# Design review: a nanobody against a Burkholderiales DNA-binding protein

The target was a DNA-binding protein from Burkholderiales, or possibly one domain of it.

Target sequence: MPNTTAHPALPVAKYLLERYGPLMHGRELWSTLGYVSAQAFRSAVRKGTVPIGTFTIESRRGRFAKTLDVAAWLSSLDSSDEATGSMEPVLEKTMPP

Starting nanobody: QVQLQESGGGLVQAGGSLRLSCAASGITDSLYRMAWYRQTPGKQRERIAIILPEGFRIYVDSVKGRFTISRDDAKNTMYLQMNSLIPEDTAVYYCNLLFTTDDGIISFWGRGTQVTVSS

The predicted pose of the binder on its target:
């Protein structure tokens, strides 16, 4: 059997759960997803382009997401399989000539 | 237009230290995910450290305790302090900046800086 070409995984879920608990909302949610403002996040909610499921909770302000979903999304951006193809075309177009 | 400029690479003896810098220009906001990656010839690019907008830092096990990622939001600059370097750290190091917009993800990469650790 060939040895695994291991890709070290960032332990995102552990750290986010310790810091934020099981749900994220407000600035901690949209900034961790990479939005530059609450308005950008709300626009993404209206357009349906937020990359994870979000929801409202009765009697609470704003939108929430499961912390584990945020962690899984961040980890998927760092997954090794995208490094061979999916990010490469984008990188070559946005990197210097 | 966003541009990333890396510096601080070079040749260093095992056990030594280097500090990499990644200066971002063309940015109007400082709330963004930044990361350091590295790549050795013939291998896939490896994500080694990430810093979240509130300064929360996450590392892979192979560099934890030896490398420290940091950022200076006033200068829009990210750093990677690399201590106790070993030959296995030899690689091209890339900085990455990621914005998430309501139309999708925009990612920027530096050109890379070579780090060579001699035994």
């Amino acid at each position: 059997m060939p040895n695994t070409t291991a890709h070290p995984a960032l332990p995102v879920a552990k750290y986010l759960l310790e810091r934020y608990g099981p749900l994220m909302h407000g600035r901690e949610l949209w900034s961790t997803l990479g939005y530059v403002s609450a308005q950008a996040f709300r626009s993404a909610v209206r357009k349906g382009t937020v990359p994870i499921g979000t929801f409202t909770i009765e009697s609470r302000r704003g939108r929430f997401a499961k912390t584990l979903d945020v962690a899984a999304w961040l980890s998927s951006l760092d997954s090794s399989d995208e490094a061979t193809g999916s990010m490469e075309p984008v990188l070559e177009k946005t990197m210097p000539p | 237009q966003v541009q990333l400029q890396e510096s601080g690479g070079g040749l260093v003896q095992a056990g030594g230290s280097l500090r990499l810098s990644c200066a971002a220009s063309g940015i109007t906001d400082s709330l963004y995910r930044m990361a350091w990656y590295r790549q050795t010839p013939g291998k896939q690019r490896e994500r080694i450290a990430i810093i979240l907008p509130e300064g929360f830092r996450i590392y892979v096990d192979s560099v934890k305790g030896r490398f420290t990622i940091s950022r200076d939001d006033a200068k829009n600059t990210m750093y990677l302090q690399m201590n106790s370097l070993i030959p296995e750290d030899t690689a091209v190091y890339y900085c990455n900046l990621l914005f998430t917009t309501d139309d999708g993800i925009i990612s920027f990469w530096g050109r890379g800086t070579q780090v060579t650790v001699s035994s």

The target's site spanned helices and loops. It included a largely hydrophobic stretch from Leu10 to Tyr20, exposed backbone at Leu33 and Gly34, a nonpolar patch around Trp73, and the basic residues Arg19, Arg27 and Lys47. All structures and binding outcomes here were computed, not measured. Each candidate was compared with the working design, the best sequence up to that point.

## T100F

The T100F variant, modelled with the target, was seemingly a weaker binder and was dropped. In CDR3, Thr100 had hydrogen-bonded to the backbone of target Leu33 and Gly34 and rested against Tyr35. The candidate had no reliable pose, but replacing a small hydroxyl-bearing side chain with a bulky ring probably disrupted that close fit.

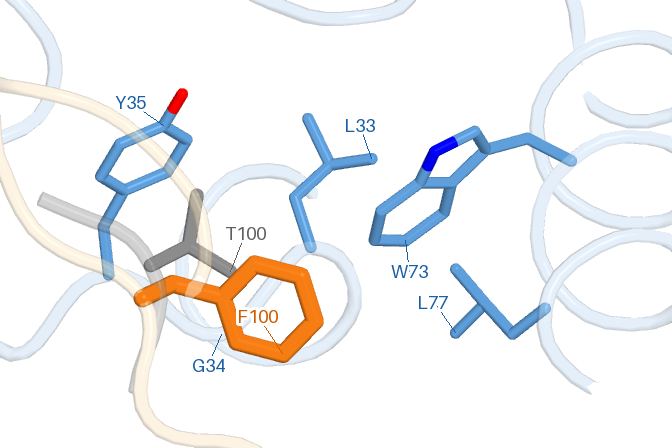
T100F, with the old side chain in gray, the new one in orange, and target Leu33, Gly34 and Tyr35 in blue. Throughout, dashed lines are the polar contacts of just the one model drawn; some don't hold up in repeat predictions, and the text doesn't count them.

## Y59R

Y59R reduced predicted target engagement and was set aside. Tyr59 in CDR2 had only grazed target Leu10 and Pro11. A charge may have suited that nonpolar edge poorly, but such faint contacts, with no dependable model of the candidate, left the cause open.

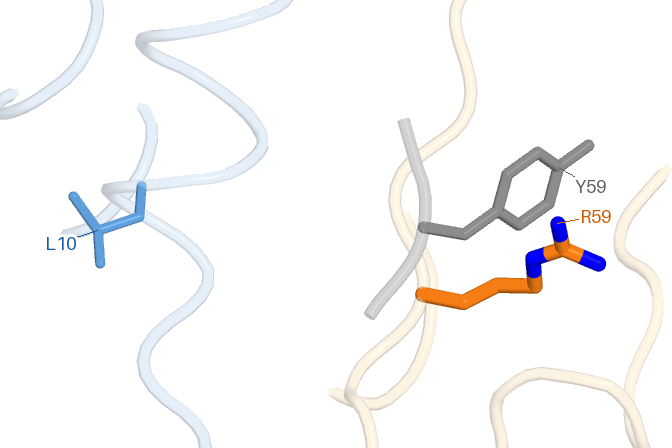
Y59R beside target Leu10.

## I58Y

With I58Y, predicted binding deteriorated, so isoleucine stayed. This CDR2 residue had nestled among target Leu10, Pro11, Val12 and Tyr15. The new complex was uncertain; tyrosine may have been too large or too polar for that hydrophobic cluster.

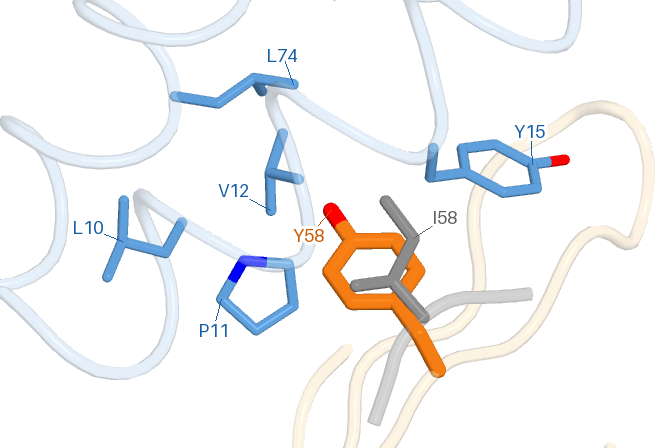
I58Y among target Leu10, Pro11, Val12 and Tyr15.

## D103Y

The D103Y candidate was predicted to bind less strongly and was not kept. Asp103 in CDR3 had formed a salt bridge with target Lys47, which tyrosine could not reproduce. Without a trustworthy pose, lost charge and added bulk were both possible causes.

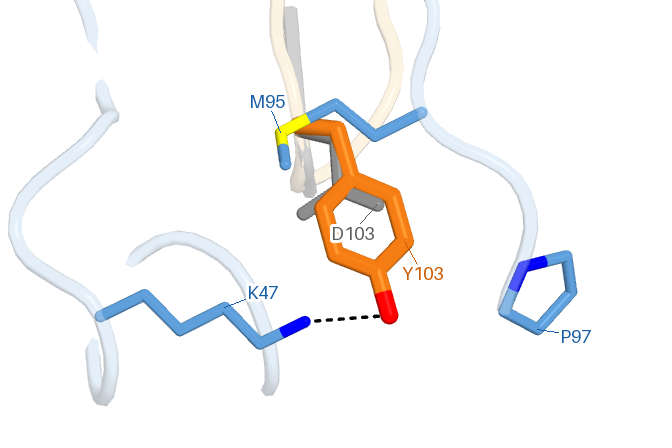
D103Y with target Lys47, Met95 and Pro97.

## T101S

T101S was expected to weaken binding and was discarded. Thr101 in CDR3 had merely brushed target Tyr35, and the candidate could not be placed reliably. The contacts did not explain the loss, though threonine's branching may have helped shape the loop.

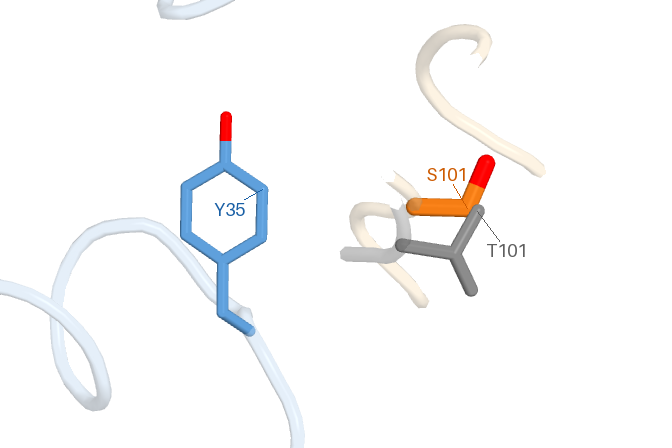
T101S next to target Tyr35.

## L31V+F56Y

In the model, L31V+F56Y appeared to be a weaker binder, and neither change was retained. Leu31 in CDR1 had leaned on target Trp30, and Phe56 in CDR2 on target Tyr15, Leu16 and Arg19. Valine shortened one side chain and tyrosine added a hydroxyl to the other. No firm pose emerged, and their effects could not be separated.

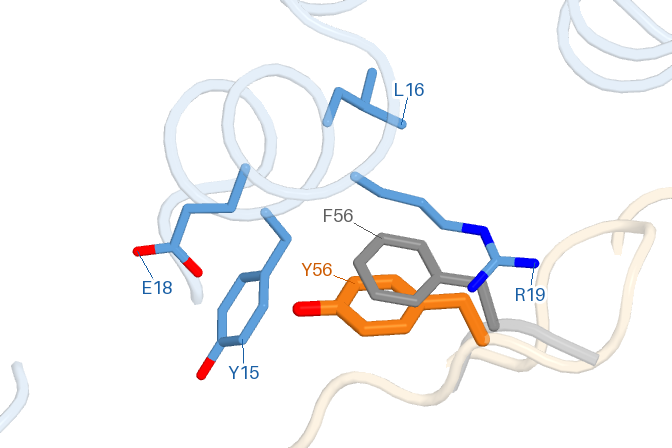
F56Y with target Tyr15, Leu16 and Arg19.

## L31G+Y59R

Computed engagement fell with L31G+Y59R, leaving the starting sequence in place. Glycine removed the CDR1 side chain that had met target Trp30, and the complex became uncertain. Since Y59R had already been unfavorable alone, the cost of glycine was unknown.

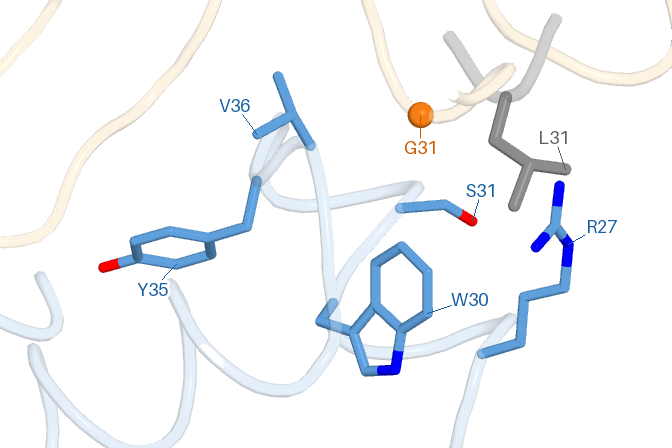
L31G near target Trp30, Ser31 and Val36.

## R33I+S107D

Predicted binding improved greatly with R33I+S107D, which became the working design. Arg33 in CDR1 had only skimmed target Leu74 and Leu77, whereas isoleucine settled against target Gly34 and Trp73. In CDR3, Ser107 had made no lasting contact, and aspartate just reached target Val90 and Leu91. The nanobody shifted, and its framework Arg47 lost a salt bridge to target Asp78.

Replacing a long, charged side chain with a compact hydrophobic one plausibly suited the nonpolar patch, but neither change was tested alone.

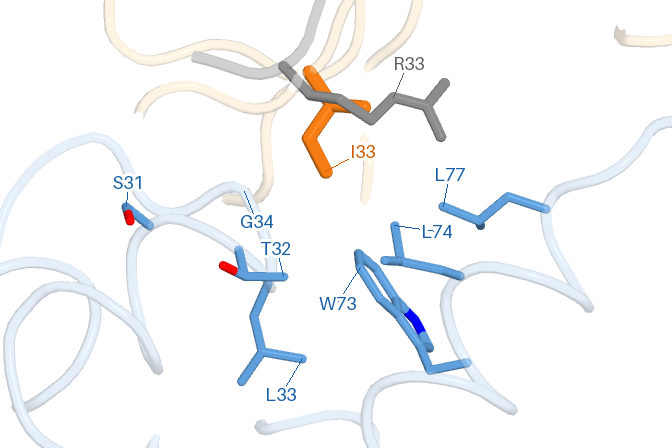
R33I with target Gly34, Trp73, Leu74 and Leu77.

## T100K+I106H

T100K+I106H was predicted to bind far less strongly than the working design and was rejected. Lysine removed the CDR3 hydroxyl that had bonded to the backbone of target Leu33, while binder Ile106 had lacked a steady partner. Losing threonine was the likelier cause, although the changes came together and gave no credible pose.

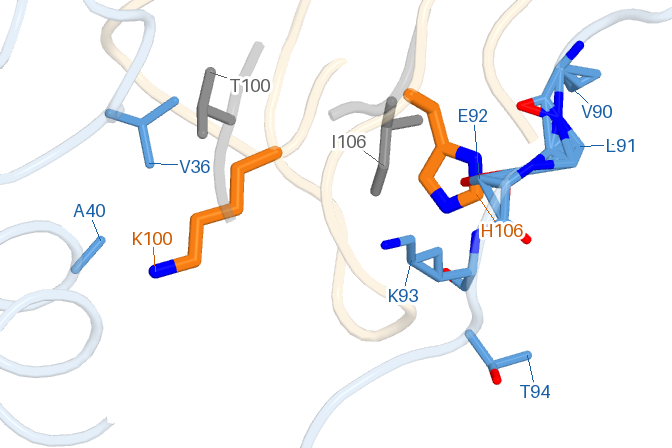
T100K+I106H laid onto the earlier design's pose, near target Val36, Ala40 and Val90 to Thr94.

## F56D

F56D was expected to strengthen binding and was carried forward. The CDR2 phenylalanine had lain against target Tyr15, Leu16 and Arg19. Aspartate gave up the leucine contact but formed a salt bridge with target Arg19 and hydrogen bonds with target Tyr15 and Tyr20. The pose moved, and binder Lys64 lost its hydrogen bond to target Tyr15. This corner apparently favored a carboxylate that could pair with its charge and hydroxyls over a ring that simply covered it.

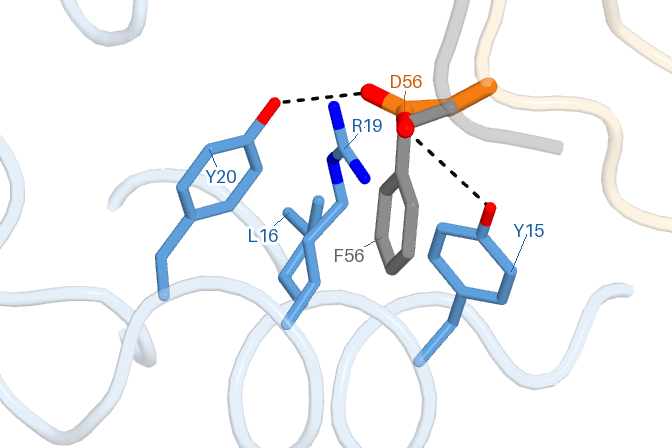
F56D among target Tyr15, Leu16, Arg19 and Tyr20.

## R57E+T100I

The modelled R57E+T100I variant looked a much weaker binder and was dropped. Glutamate reversed a CDR2 charge that had scarcely met target Tyr15. Isoleucine kept the branching of binder Thr100 but lacked its hydroxyl for the backbone of target Leu33. That loss was again a plausible cause, though no reliable pose resulted and the charge reversal may have contributed.

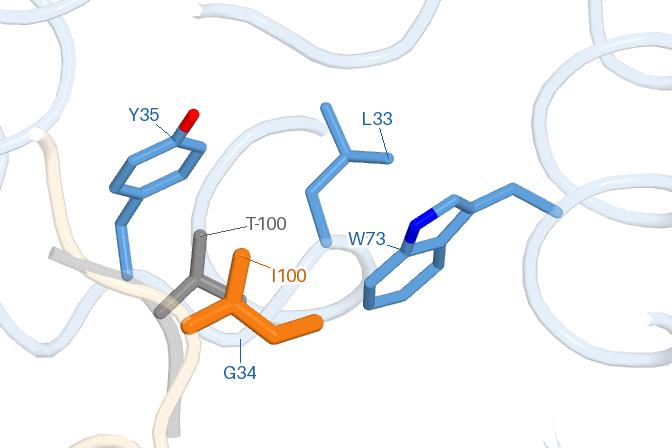
T100I laid onto the earlier design's pose, with target Leu33, Gly34 and Tyr35.

## D29V

Predicted engagement with D29V was comparable to that of the working design, which stayed. At this stage neither aspartate nor valine at this CDR1 position held a steady target contact. Elsewhere, binder Ile50 gained contact with target Leu74, to no evident benefit.

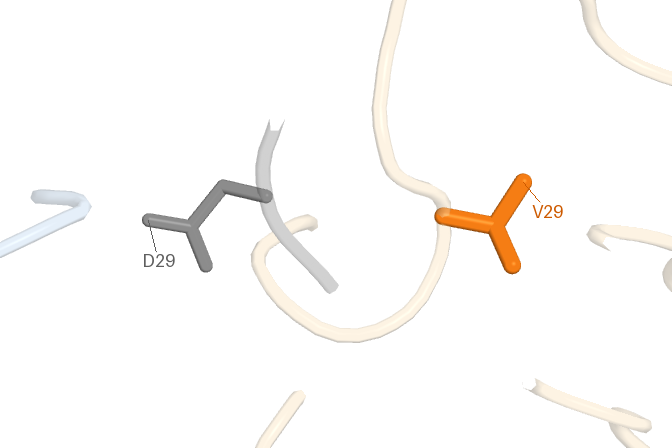
D29V, with the old binder laid onto the new pose and no target residue close enough to draw.

## L31G+L98F

Computed binding deteriorated sharply with L31G+L98F, so both leucines stayed. Leu31 in CDR1 had rested on target Val36, and Leu98 in CDR3 on target Leu77; neither replacement kept a steady contact. As the pose shifted, binder Tyr32, Ile33 and Leu52 parted from target Val36, Trp73 and Leu74, respectively. Removing one side chain while enlarging another seemed to unsettle the wider hydrophobic fit.

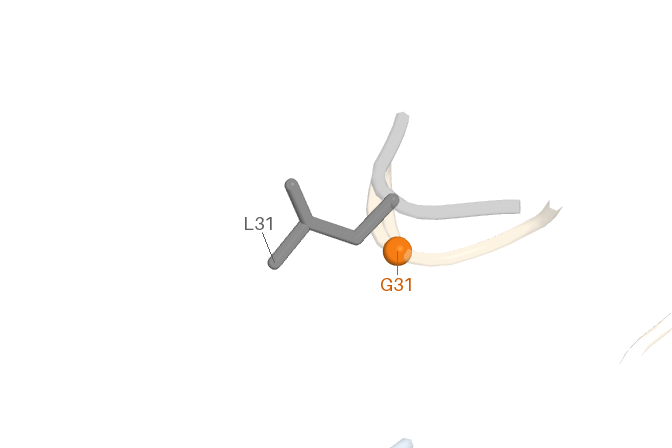
L31G, with the old binder laid onto the new pose and no target residue within drawing range.

## L31E+L98I

The L31E+L98I candidate was predicted to bind much less strongly and was discarded. Glutamate put a charge where binder Leu31 had met target Val36, and isoleucine moved the branch point of the side chain facing target Leu77. No dependable pose was found, and either change could have been responsible.

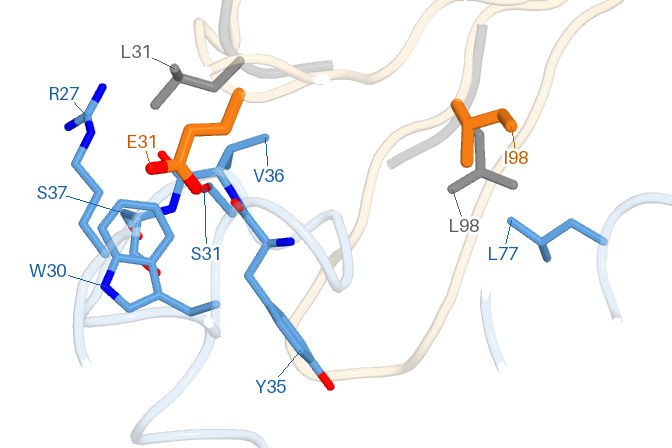
L31E+L98I laid onto the earlier design's pose, with target Trp30, Val36 and Leu77.

## E54L

The prediction was that E54L strengthened binding, and it joined the working design. Glu54 in CDR2 had made a salt bridge with target Arg27 and a hydrogen bond with target Ser31. Leucine instead lay against target Arg27 and Glu28.

The nanobody repositioned, so that its framework Tyr37 hydrogen-bonded to the backbone of target Ser79 and its Gln44 met target His7. Binder Asp56 lost its packing against target Arg19 but kept the salt bridge. The gain may have come from leucine's nonpolar contact, the added framework contacts, or both.

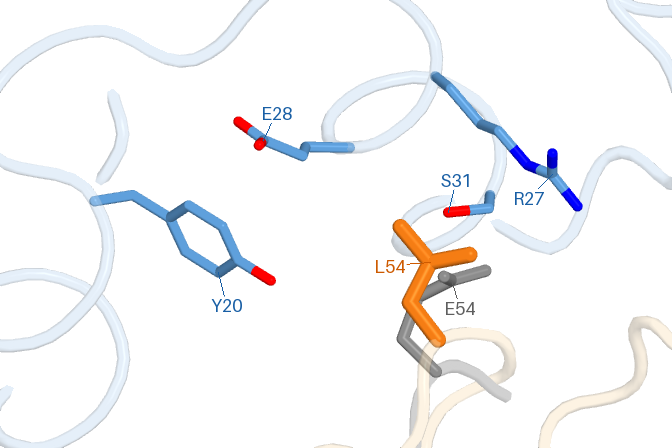
E54L beside target Arg27, Glu28 and Ser31.

## D56R

Modelled in the complex, D56R was seemingly a far weaker binder and was rejected. The CDR2 aspartate's hydrogen bonds to target Tyr15 and Tyr20 disappeared, and its salt bridge with target Arg19 gave way to like charges at close range. The pose shifted, and binder Tyr37 and Arg45 lost their hydrogen bonds to the backbone of target Ser79. Repulsion probably compounded the loss of polar pairing.

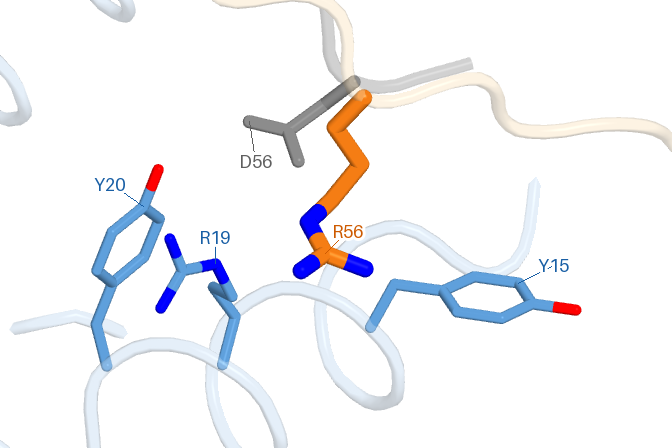
D56R with target Tyr15, Arg19 and Tyr20.

## G104K

G104K left computed engagement about level and was not adopted. Neither glycine nor lysine at this CDR3 position contacted the target steadily. Binder Asp103 lost its salt bridge to target Lys47, suggesting that this bridge was dispensable here and might not alone explain the D103Y result.

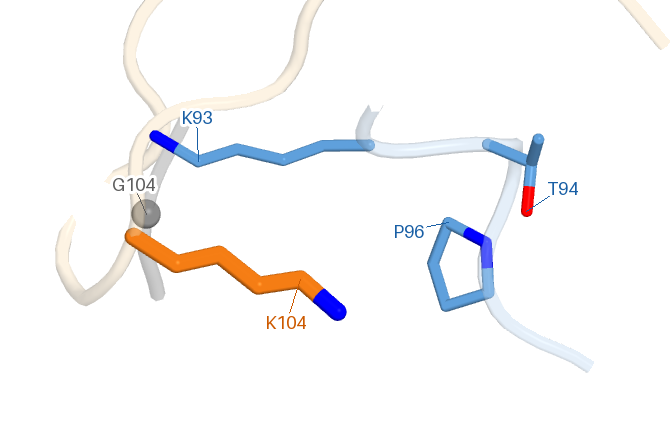
G104K near target Lys93, Thr94 and Pro96.

## L31E

Predicted binding held steady with L31E, and leucine was retained. Glutamate preserved the CDR1 contacts with target Trp30 and Val36 and added a salt bridge to target Arg27, perhaps offset by the cost of partly burying a charge. This tolerance cast suspicion on L98I in the earlier pair, although the working design had since changed.

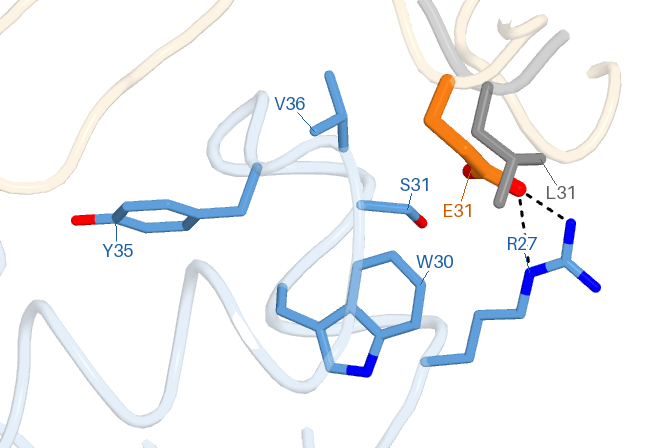
L31E with target Arg27, Trp30 and Val36.

## R57A+Y59I

R57A+Y59I was predicted to bind about as strongly as the working design and was not taken up. Before and after, CDR2 position 57 only brushed target Tyr15, and position 59 target Leu10 and Pro11. Both seemed peripheral, though that nonpolar edge may have accepted isoleucine more readily than the arginine tried earlier.

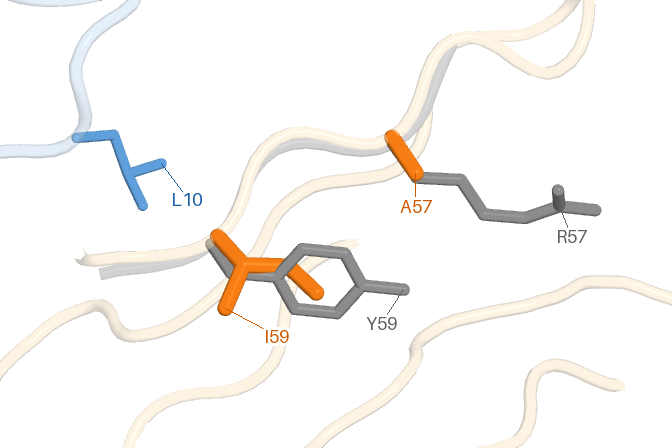
R57A+Y59I with target Leu10.

## The resulting design: R33I+E54L+F56D+S107D

The best design carried R33I+E54L+F56D+S107D. It was predicted to bind far better than the starting nanobody, and its interface was modelled with confidence.

Final sequence: QVQLQESGGGLVQAGGSLRLSCAASGITDSLYIMAWYRQTPGKQRERIAIILPLGDRIYVDSVKGRFTISRDDAKNTMYLQMNSLIPEDTAVYYCNLLFTTDDGIIDFWGRGTQVTVSS

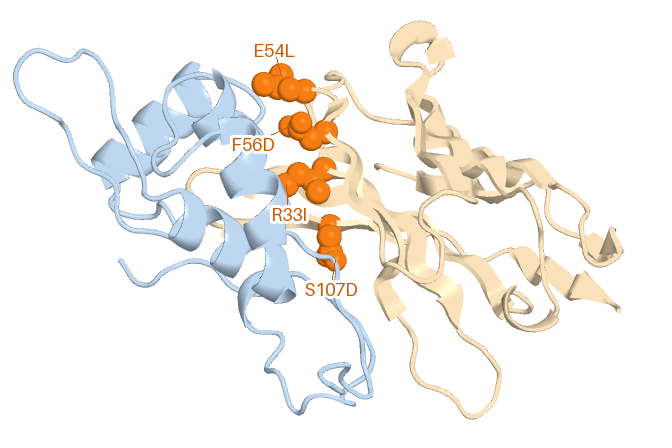
The whole final complex, with the target pale blue, the binder pale orange and the side chains changed from the start as orange spheres.

## What the predictions favored

The predictions favored a closely fitted hydrophobic center: binder Ile33 against target Gly34 and Trp73, binder Leu98 against target Leu77, and binder Ile58 against target Pro11, Val12 and Tyr15. Ile33 arrived together with binder Asp107, so they shared the credit. In CDR2, position 56 did best with aspartate facing target Arg19, Tyr15 and Tyr20, while position 54 did better with leucine than with a salt-bridging glutamate.

In CDR3, the models favored keeping Thr100, with its hydroxyl on the target backbone, along with Thr101 and Asp103. Binder Asp102 engaged target Ser43 and Lys47, and the framework lined the target loop from Asp78 to Asp81, but those binder residues were never varied.

The changes to avoid, on these predictions, were arginine at binder position 56 or 59, tyrosine at 58 or 103, serine at 101, and loss of Thr100. Replacing binder Leu98 also looked risky, though it was tested only in pairs. Salt bridges alone were a poor guide: one accompanied a gain at binder position 56, one added nothing at 31, and one was profitably given up at 54.